# Side chains at the interface of a minibinder and an RQC factor

The target is the RQC P-site tRNA stabilizing factor from the Terrabacteria group, or possibly one domain of it. The binding site combines a charged helix near the N-terminus, an alanine-rich helix near the C-terminus, and a hydrophobic patch.

Target sequence: MRLDKFLKVSRIIKRRSVASEVCGNGRVKLNGKVARASAEVKAGDILEISFGSGVSRVRITKVQETVRKDDAAELYEVMDGENLRQAAGPKAAQTAAAQADRTDK

Starting design, a helical minibinder of 84 residues: SMSLEERIEEFAARVYLNFKEIEEIMMRYLEYKERGEPRRARRERRRLLRAWRRAARRLGILSPREVERNFERVKMYFILFLMQ

Predicted structure:
């Protein structure tokens, strides 16, 4: 399965155009090597996804072309690194803005 | 004091949270890129830069020149916030 499609069906990155752009920027490593959006992935592969100051590492447990939303997280196992929900999306934006509002006194 | 990188992240975050029209421009840009429509993608990219420069004048976190010079870094953080 293509890397960008896997990121979409697993719901790690909901939109394929966003997944393709993230891969195109060299933000995803497949088994330690920067991978293109077209790279083929399989069960047992390890993905590293870079989020500004940190990375998340996941192991692909299975590859399926069509997955229900509620089952999407079963396609991978989080190994280590920053929590994807806190490191990306609306929550990450709120955290970044809140930290900038703090002053050092 | 805040580093340039910290100011870039803050700028992208505040634009993402407060300027919803700019998210729409970004999504059109990314979709045209993915579809292989480079003329349309280039048009949306110019619109994006103009909108970010206007936001910079309102927010004051980055100057419009700093946004232009750091366009790819601003884009990276904005995309990070779109990944959900």
């Amino acid at each position: 399965m293509r890397l960008d499609k896997f990121l979409k069906v697993s719901r790690i990155i909901k939109r394929r155009s966003v997944a393709s752009e993230v891969c195109g920027n060299g933000r995803v490593k497949l088994n330690g090597k920067v991978a293109r959006a077209s790279a083929e992935v399989k069960a047992g592969d390890i993905l590293e996804i870079s989020f500004g100051s940190g990375v998340s590492r996941v192991r692909i447990t299975k590859v399926q072309e069509t997955v229900r939303k509620d089952d999407a997280a079963e396609l991978y196992e989080v190994m280590d690194g920053e929590n994807l929900r806190q490191a990306a999306g609306p929550k990450a934006a709120q955290t970044a803005a809140a930290q900038a509002d703090r002053t050092d006194k | 004091s805040m580093s340039l990188e910290e100011r870039i992240e803050e700028f992208a975050a505040r634009v993402y949270l407060n300027f919803k029209e700019i998210e729409e421009i970004m999504m059109r840009y990314l979709e045209y890129k993915e579809r292989g429509e480079p003329r349309r993608a280039r048009r949306e990219r110019r619109r994006l830069l103009r909108a970010w420069r206007r936001a910079a004048r309102r927010l004051g976190i980055l100057s419009p020149r700093e946004v232009e010079r750091n366009f790819e870094r601003v884009k990276m953080y904005f995309i990070l916030f779109l990944m959900q």

Every structure and outcome here reflects a computational prediction, and none is a laboratory measurement. Each mutant is made from and compared with the template, meaning the best design so far, which changes only when a mutant ranks above it.

## The binder's tail, first helix and nearby contacts

L17P/M83S changes two hydrophobic residues of the starting design. Binder Leu17 rests against target Ala93 and Gln94, while Met83, in the binder's tail, sits in the patch formed by target Ile13, Val22, Phe51 and Ala88. The predicted effect is strongly negative, and the mutant has no reliable placement. Proline may disrupt the first helix and serine may leave the hydrophobic patch uncovered, but the effects cannot be separated.

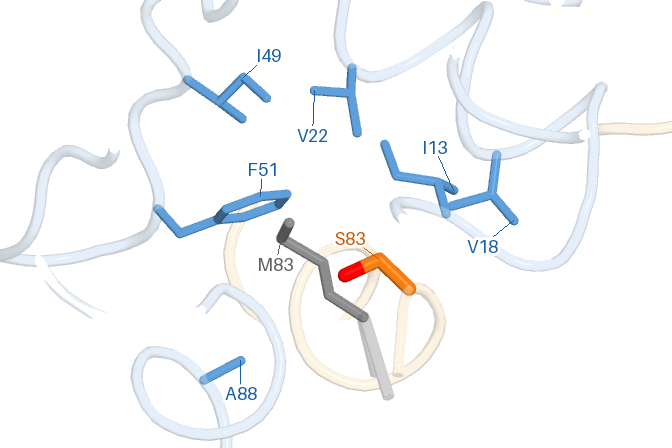
M83S near target Ile13, Val22, Phe51 and Ala88, with the old side chain in gray, the new one in orange and target residues in blue. Dashes in these pictures mark polar contacts in a single prediction; the description keeps to bonds found in a majority of the models.

In E10F/K33R, the binder gives up Glu10, which touches target Ala100 near the similarly charged Asp101, and Lys33, which forms a salt bridge with target Glu21. The predicted effect is neutral. Arg33 keeps the bridge, and Phe10 meets target Ala97 and Ala100. Removing the like-charge pairing brings no net gain in this combination.

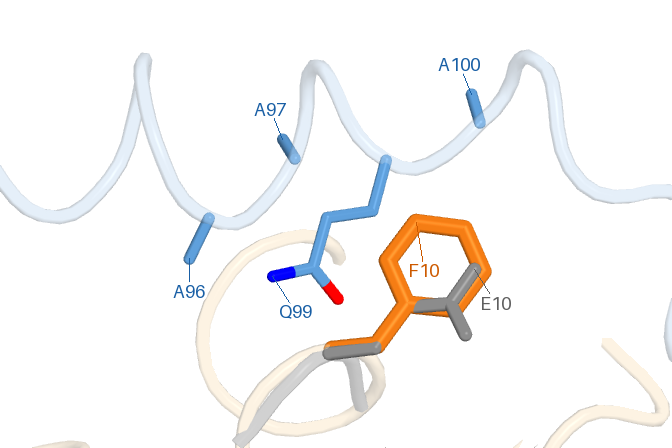
E10F beside target Ala96, Ala97, Gln99 and Ala100.

A13Y enlarges a residue of the binder's first helix that lies against target Ala93. The edit is expected to hurt. No dependable complex emerges, perhaps because the two helices approach too closely to admit a tyrosine ring.

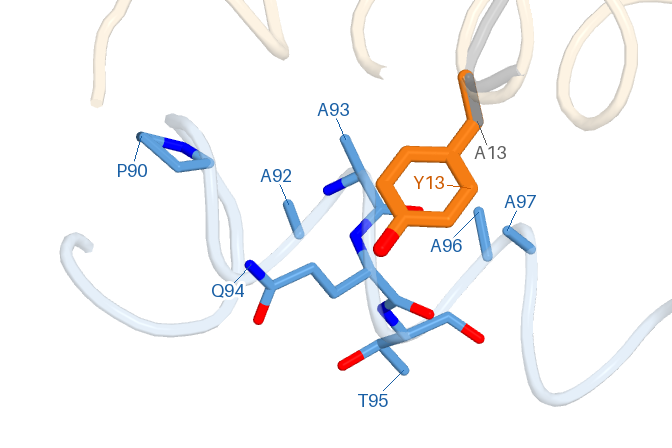
A13Y laid onto the earlier design's pose, with target Pro90 and Ala92 through Ala97.

Y16F/I79V trims two binder side chains. Tyr16, on the first helix, touches target Pro90 and Ala93, and Ile79, on the fourth, lies against target Glu21. The mutant is expected to bind about as well as the template. Both new residues keep the same partners, although binder Gln84 loses touch with target Pro90. Either the missing hydroxyl and carbon matter little here, or their effects cancel.

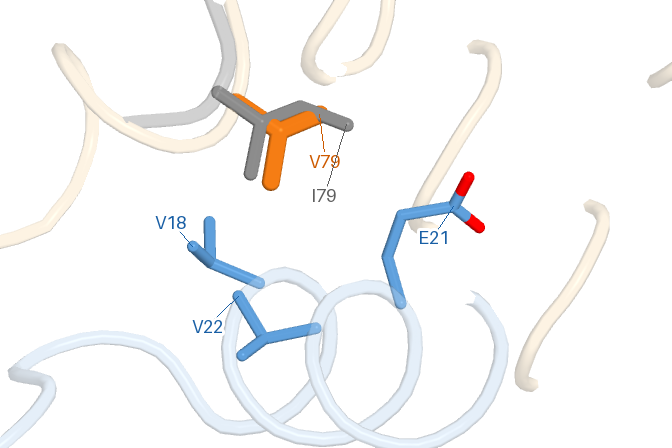
I79V with target Val18, Glu21 and Val22.

R14Y replaces a first-helix arginine that contacts target Ala97 and forms a salt bridge with target Asp101. This mutant is expected to be a weaker binder, and its position on the target becomes uncertain. Tyrosine cannot make the salt bridge, and its rigid ring may also fit poorly where a flexible side chain lies in the template.

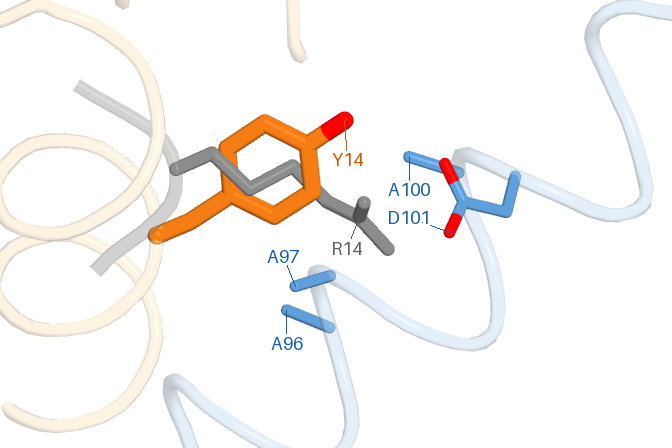
R14Y with target Ala96, Ala97, Ala100 and Asp101.

## The binder's second and fourth helices

E34T/L80H edits both helices. Binder Glu34 touches target Ser17, and binder Leu80 leans on target Phe51 and Ala88 while making a backbone hydrogen bond to Gly89. The pair is computed to be unfavorable, with no clear binding arrangement. A polar histidine may suit the hydrophobic patch less well than leucine, though Thr34 could also contribute.

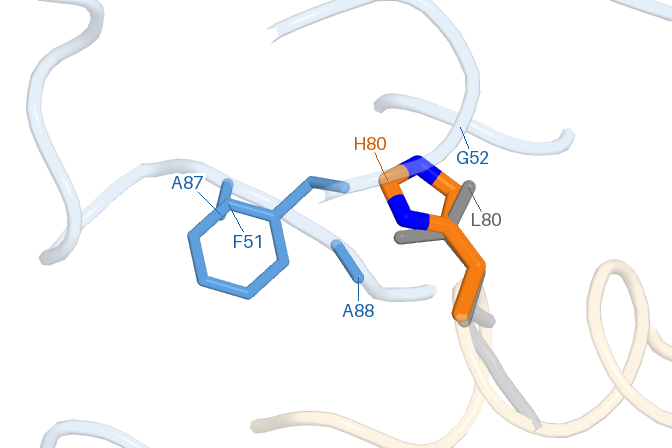
L80H near target Phe51, Gly52, Ala87 and Ala88.

F81T replaces the fourth-helix ring that covers target Ala92 and Ala93. This is expected to hurt badly, and the binder can no longer be placed with confidence. Alanines offer a low, nonpolar surface that a broad ring can cover, and threonine is probably too short and polar to do the same.

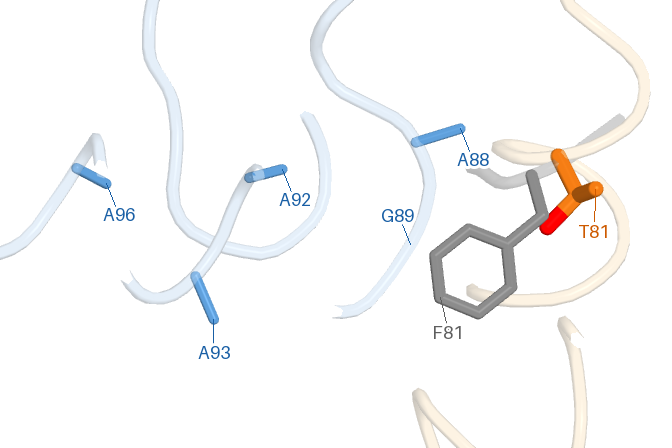
F81T with target Ala88, Gly89, Ala92, Ala93 and Ala96.

## The alanine-rich helix and the hydrophobic patch

E10M returns to binder Glu10, next to target Ala100 and the acidic Asp101. The predicted effect is positive, and this mutant becomes the template. Met10 contacts target Ala97 and Ala100, and binder Ala13 now reaches target Ala96 and Ala97. Relief of charge repulsion may play a part. However, phenylalanine also removes the charge, without a gain in E10F/K33R, so methionine's flexibility may be what lets the helices settle together.

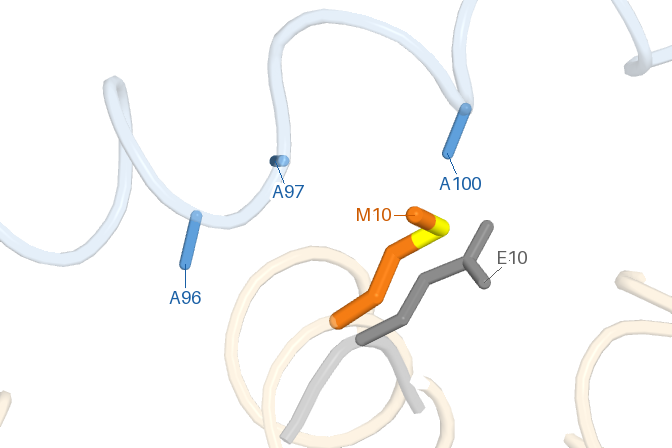
E10M beside target Ala96, Ala97 and Ala100.

M83F puts an aromatic ring in the binder's tail, where methionine nestles among target Ile13, Val22, Phe51 and Ala88. The mutant is expected to be a much weaker binder. It has no trustworthy pose from which to read contacts. One possibility is that, in this template, the patch accommodates a chain that bends more readily than a stiff ring, even though both are hydrophobic.

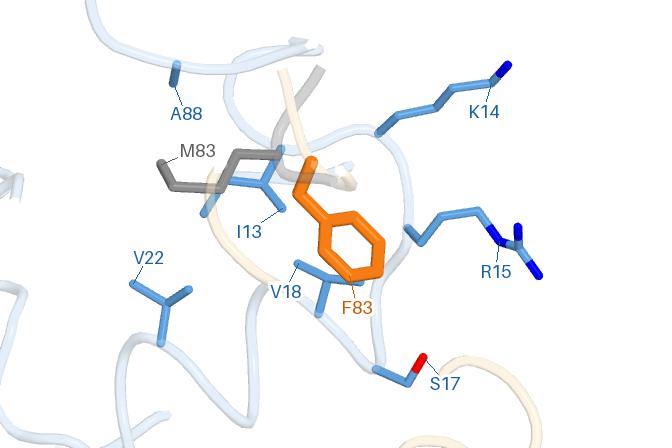
M83F laid onto the earlier design's pose, near target Ile13, Lys14, Arg15, Val18, Val22 and Ala88.

## Along the target's two helices

E31G/L59V alters the binder's second and third helices. In the current template, Glu31 forms a salt bridge with target Arg15, whereas Leu59 has no consistent contact with the target. Together the edits are computed to be neutral. Gly31 only grazes target Ser17, and Val59 stays out of the interface. This particular salt bridge seems dispensable, as charge pairs exposed to water often are.

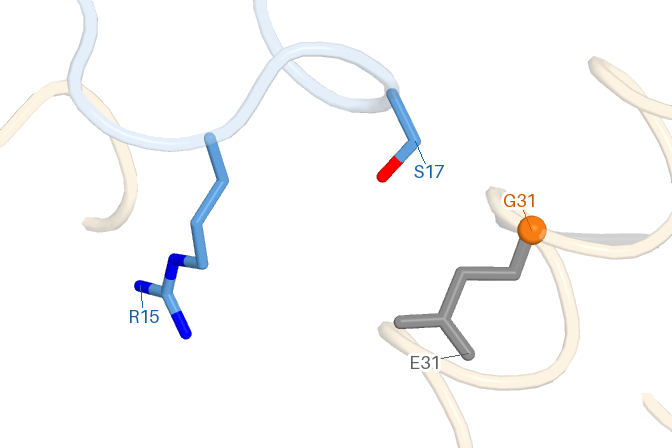
E31G near target Arg15 and Ser17.

I79V, now on its own, shortens the fourth-helix isoleucine that rests on target Glu21. The edit is expected to help, and it joins E10M in the template. Val79 touches the same glutamate, so the contacts do not explain the gain. The earlier Y16F/I79V mutant has both Phe16 and Glu10, and either difference could account for its neutral result.

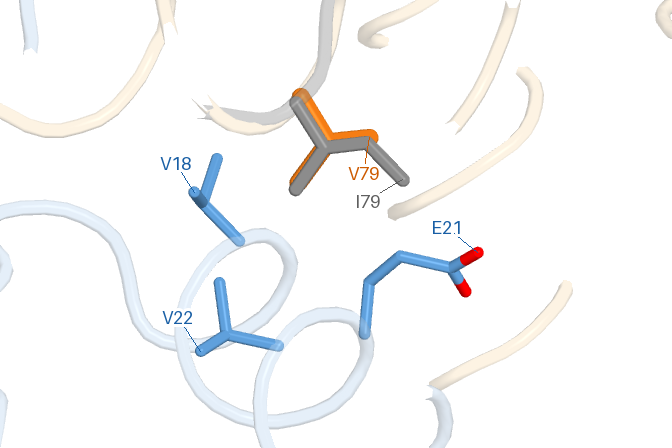
I79V beside target Val18, Glu21 and Val22.

R14Q revisits binder Arg14, which in this template lies against target Ala97 and donates a hydrogen bond to its backbone. Predicted binding is essentially unchanged. Gln14 keeps the contact without the hydrogen bond, and binder Gln84 picks up a contact with target Gly89. A positive charge therefore looks unnecessary here. This suggests that shape may be the trouble with tyrosine, although the two edits are made on different templates.

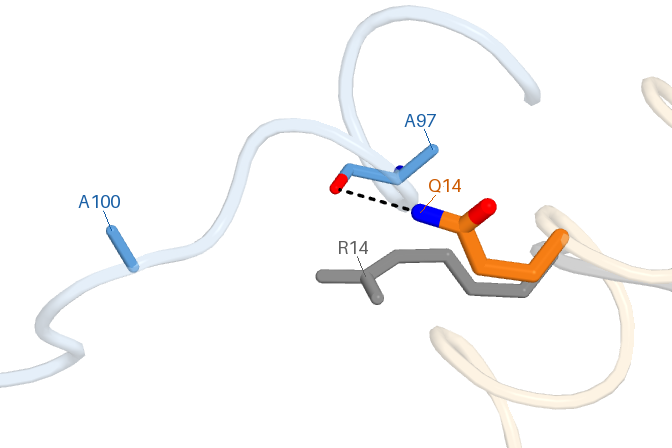
R14Q with target Ala97 and Ala100.

V79T swaps a methyl group for a hydroxyl on the binder valine beside target Glu21. It is expected neither to help nor to hurt, so valine stays. Thr79 holds the same contact, while target Arg15 trades its salt bridge with binder Glu23 for one with binder Glu31. Valine and threonine have nearly the same shape, so compact size may count for more than polarity at this position.

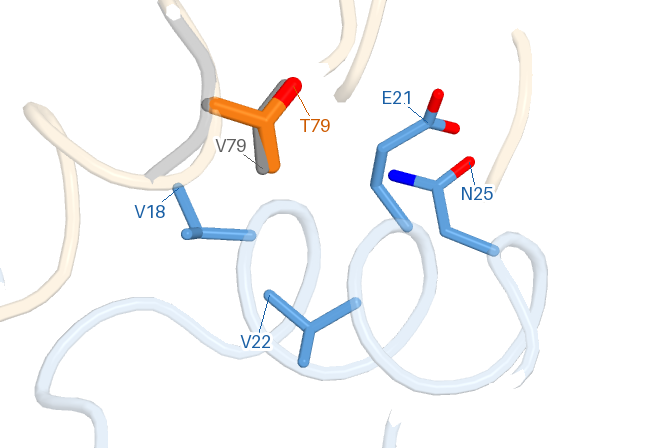
V79T among target Val18, Glu21, Val22 and Asn25.

L82E places a charge at the end of the binder's fourth helix, where Leu82 touches target Val18 and uses its backbone to hydrogen-bond with target Arg15. The predicted effect is negative. Glu82 still reaches Val18, but the hydrogen bond is gone, as is the salt bridge between binder Glu23 and target Arg15. Despite the arginine nearby, a carboxylate is probably a poor substitute for leucine against a nonpolar valine.

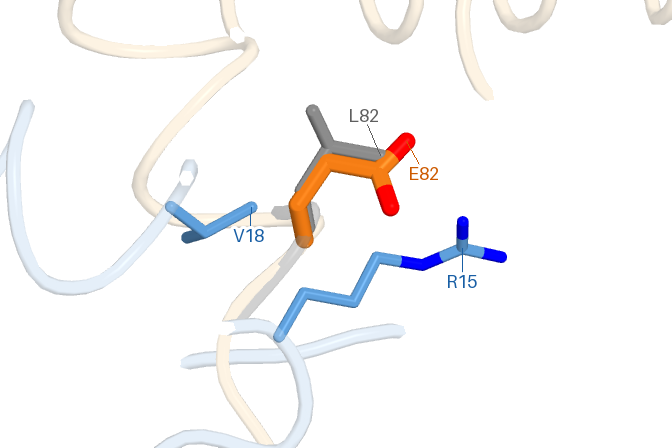
L82E next to target Arg15 and Val18.

## The hydrophobic patch and the edges of the site

M2F/M83F introduces a ring near each end of the binder. Met2 only brushes target Gln99 and Ala100, while Met83 occupies the patch of target Ile13, Val22, Phe51 and Ala88. The combination is computed to be highly unfavorable, and the binder shifts on the target. Phe2 meets target Gln99, and Phe83 lies outside the patch, against target Arg15 and Val18.

In the shifted pose, binder Glu5, Arg14 and Glu34 form salt bridges with target Arg27, Asp101 and Arg15, respectively. Binder Tyr16 leaves target Pro90, and binder Glu23 and Met27 leave target Arg15. The new charge pairs apparently cannot make up for these losses and for the tail's departure from the patch.

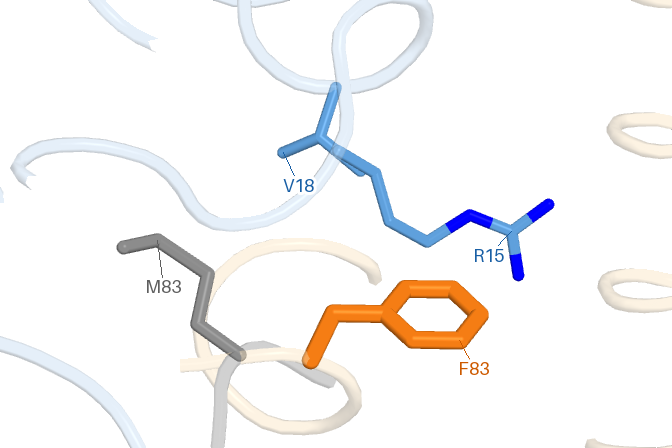
M83F with the old binder laid onto the new pose, beside target Arg15 and Val18.

E34F/M83F pairs the same tail edit with a ring on the second helix. Binder Glu34 touches target Ser17 and sits close to the like-charged Asp4, and binder Met83 is again in the hydrophobic patch. This mutant is expected to be a much stronger binder, and both edits enter the template. Phe34 spreads over target Arg16, Ser17 and Ser20. Phe83 now sits among target Ile13, Val22, Phe51 and Ala88, and its backbone forms a hydrogen bond with that of target Lys14.

Elsewhere, binder Glu31 gains a hydrogen bond to target Ser17, binder Met76 moves from target Arg27 to Asn25, and binder Glu23 loses its bridge to target Arg15. A plausible reading is that Phe34 replaces a repulsion with broad packing and holds the binder where Phe83 can fit. E34F is not tested alone, however, so the gain belongs to the pair, and it remains open whether Phe83 adds to it or is merely tolerated.

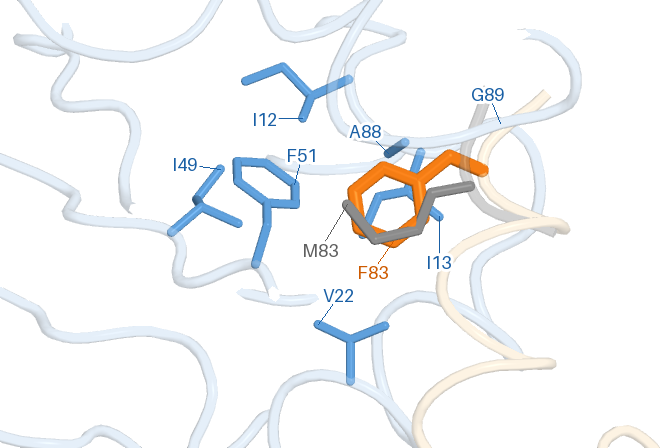
M83F among target Ile12, Ile13, Val22, Ile49, Phe51, Ala88 and Gly89.

## Around the start of the alanine-rich helix

M76Q/F81S makes two residues of the binder's fourth helix polar. Met76 lies against target Asn25, and Phe81 covers target Ala92 and Ala93. The edits are expected to hurt. Gln76 stays on Asn25, but Ser81 makes only glancing contact with target Gly89, Pro90 and Ala93, and binder Arg73 comes near the similarly charged target Arg27. Loss of the ring is the likeliest cause, given the result for F81T alone, though a contribution from Gln76 cannot be excluded.

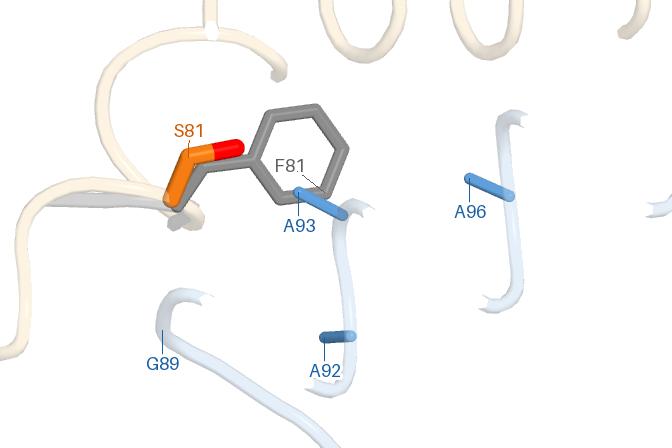
F81S with target Gly89, Ala92, Ala93 and Ala96.

Y16W enlarges the first-helix aromatic residue that, in this template, touches target Ala93. The edit is computed to be unfavorable. Trp16 keeps that contact and also reaches target Pro90, so the contacts offer no clear reason for the decline. Since phenylalanine is tolerated in Y16F/I79V, the double ring may simply be too bulky for this spot.

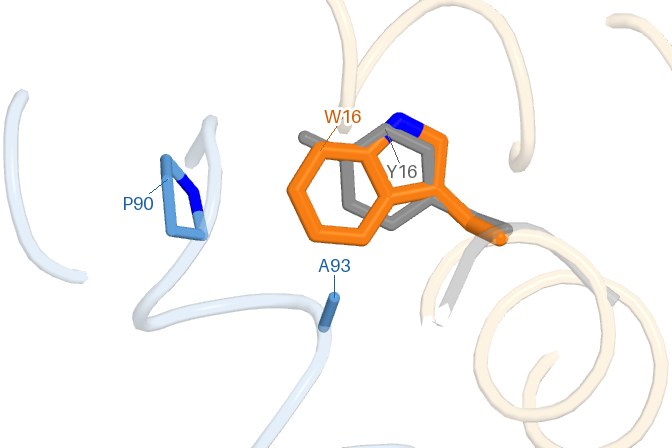
Y16W beside target Pro90 and Ala93.

## The whole interface

The best design overall is E10M/E34F/I79V/M83F. Its interface is predicted with confidence, and it is expected to be a much stronger binder than the starting design.

Final design: SMSLEERIEMFAARVYLNFKEIEEIMMRYLEYKFRGEPRRARRERRRLLRAWRRAARRLGILSPREVERNFERVKMYFVLFLFQ

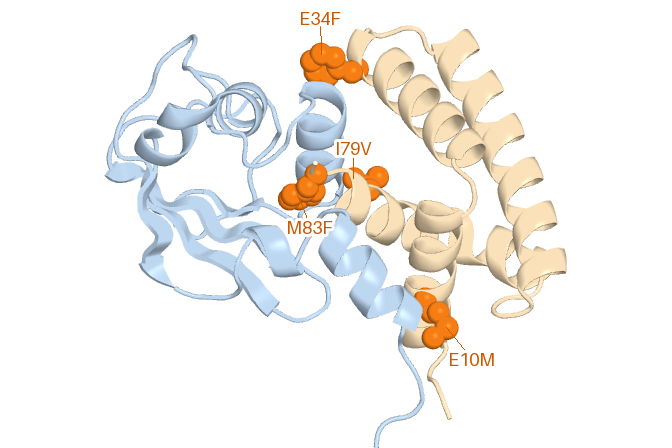
The whole final complex, with the target in pale blue, the binder in pale orange and the side chains that differ from the start as orange spheres.

At the target's hydrophobic patch, the predictions favor large nonpolar side chains at binder positions 80 and 83. Leucine serves at 80, and methionine fits at 83 across several templates. Phenylalanine at 83 is favored only alongside Phe34, and is strongly unfavorable in both mutants that carry it without that partner. The mutants with His80 or Ser83 also rank lower, though each has a second edit.

Along the target's alanine-rich helix, the predictions favor close, mostly nonpolar packing. That means a flexible methionine at binder position 10, a small alanine at 13, a single ring at 16, the original leucine at 17 and phenylalanine at 81. Position 14 accepts arginine or glutamine. The changes to avoid are tyrosine at 13 or 14, tryptophan at 16, a small polar residue at 81 and probably proline within the first helix.

Against the target's charged helix, the favored design keeps binder Lys33 and Lys75 paired with target Glu21, with a compact valine at 79, where threonine does about as well. Binder Met27, Leu30 and Leu82 cover target Val18, and Phe34 lies across target Arg16, Ser17 and Ser20. Glutamate is disfavored at 82, and the best design also does without it at 10 and 34, where it would sit near acidic target residues. Overall, the predictions reward well-fitted nonpolar side chains more than additional salt bridges.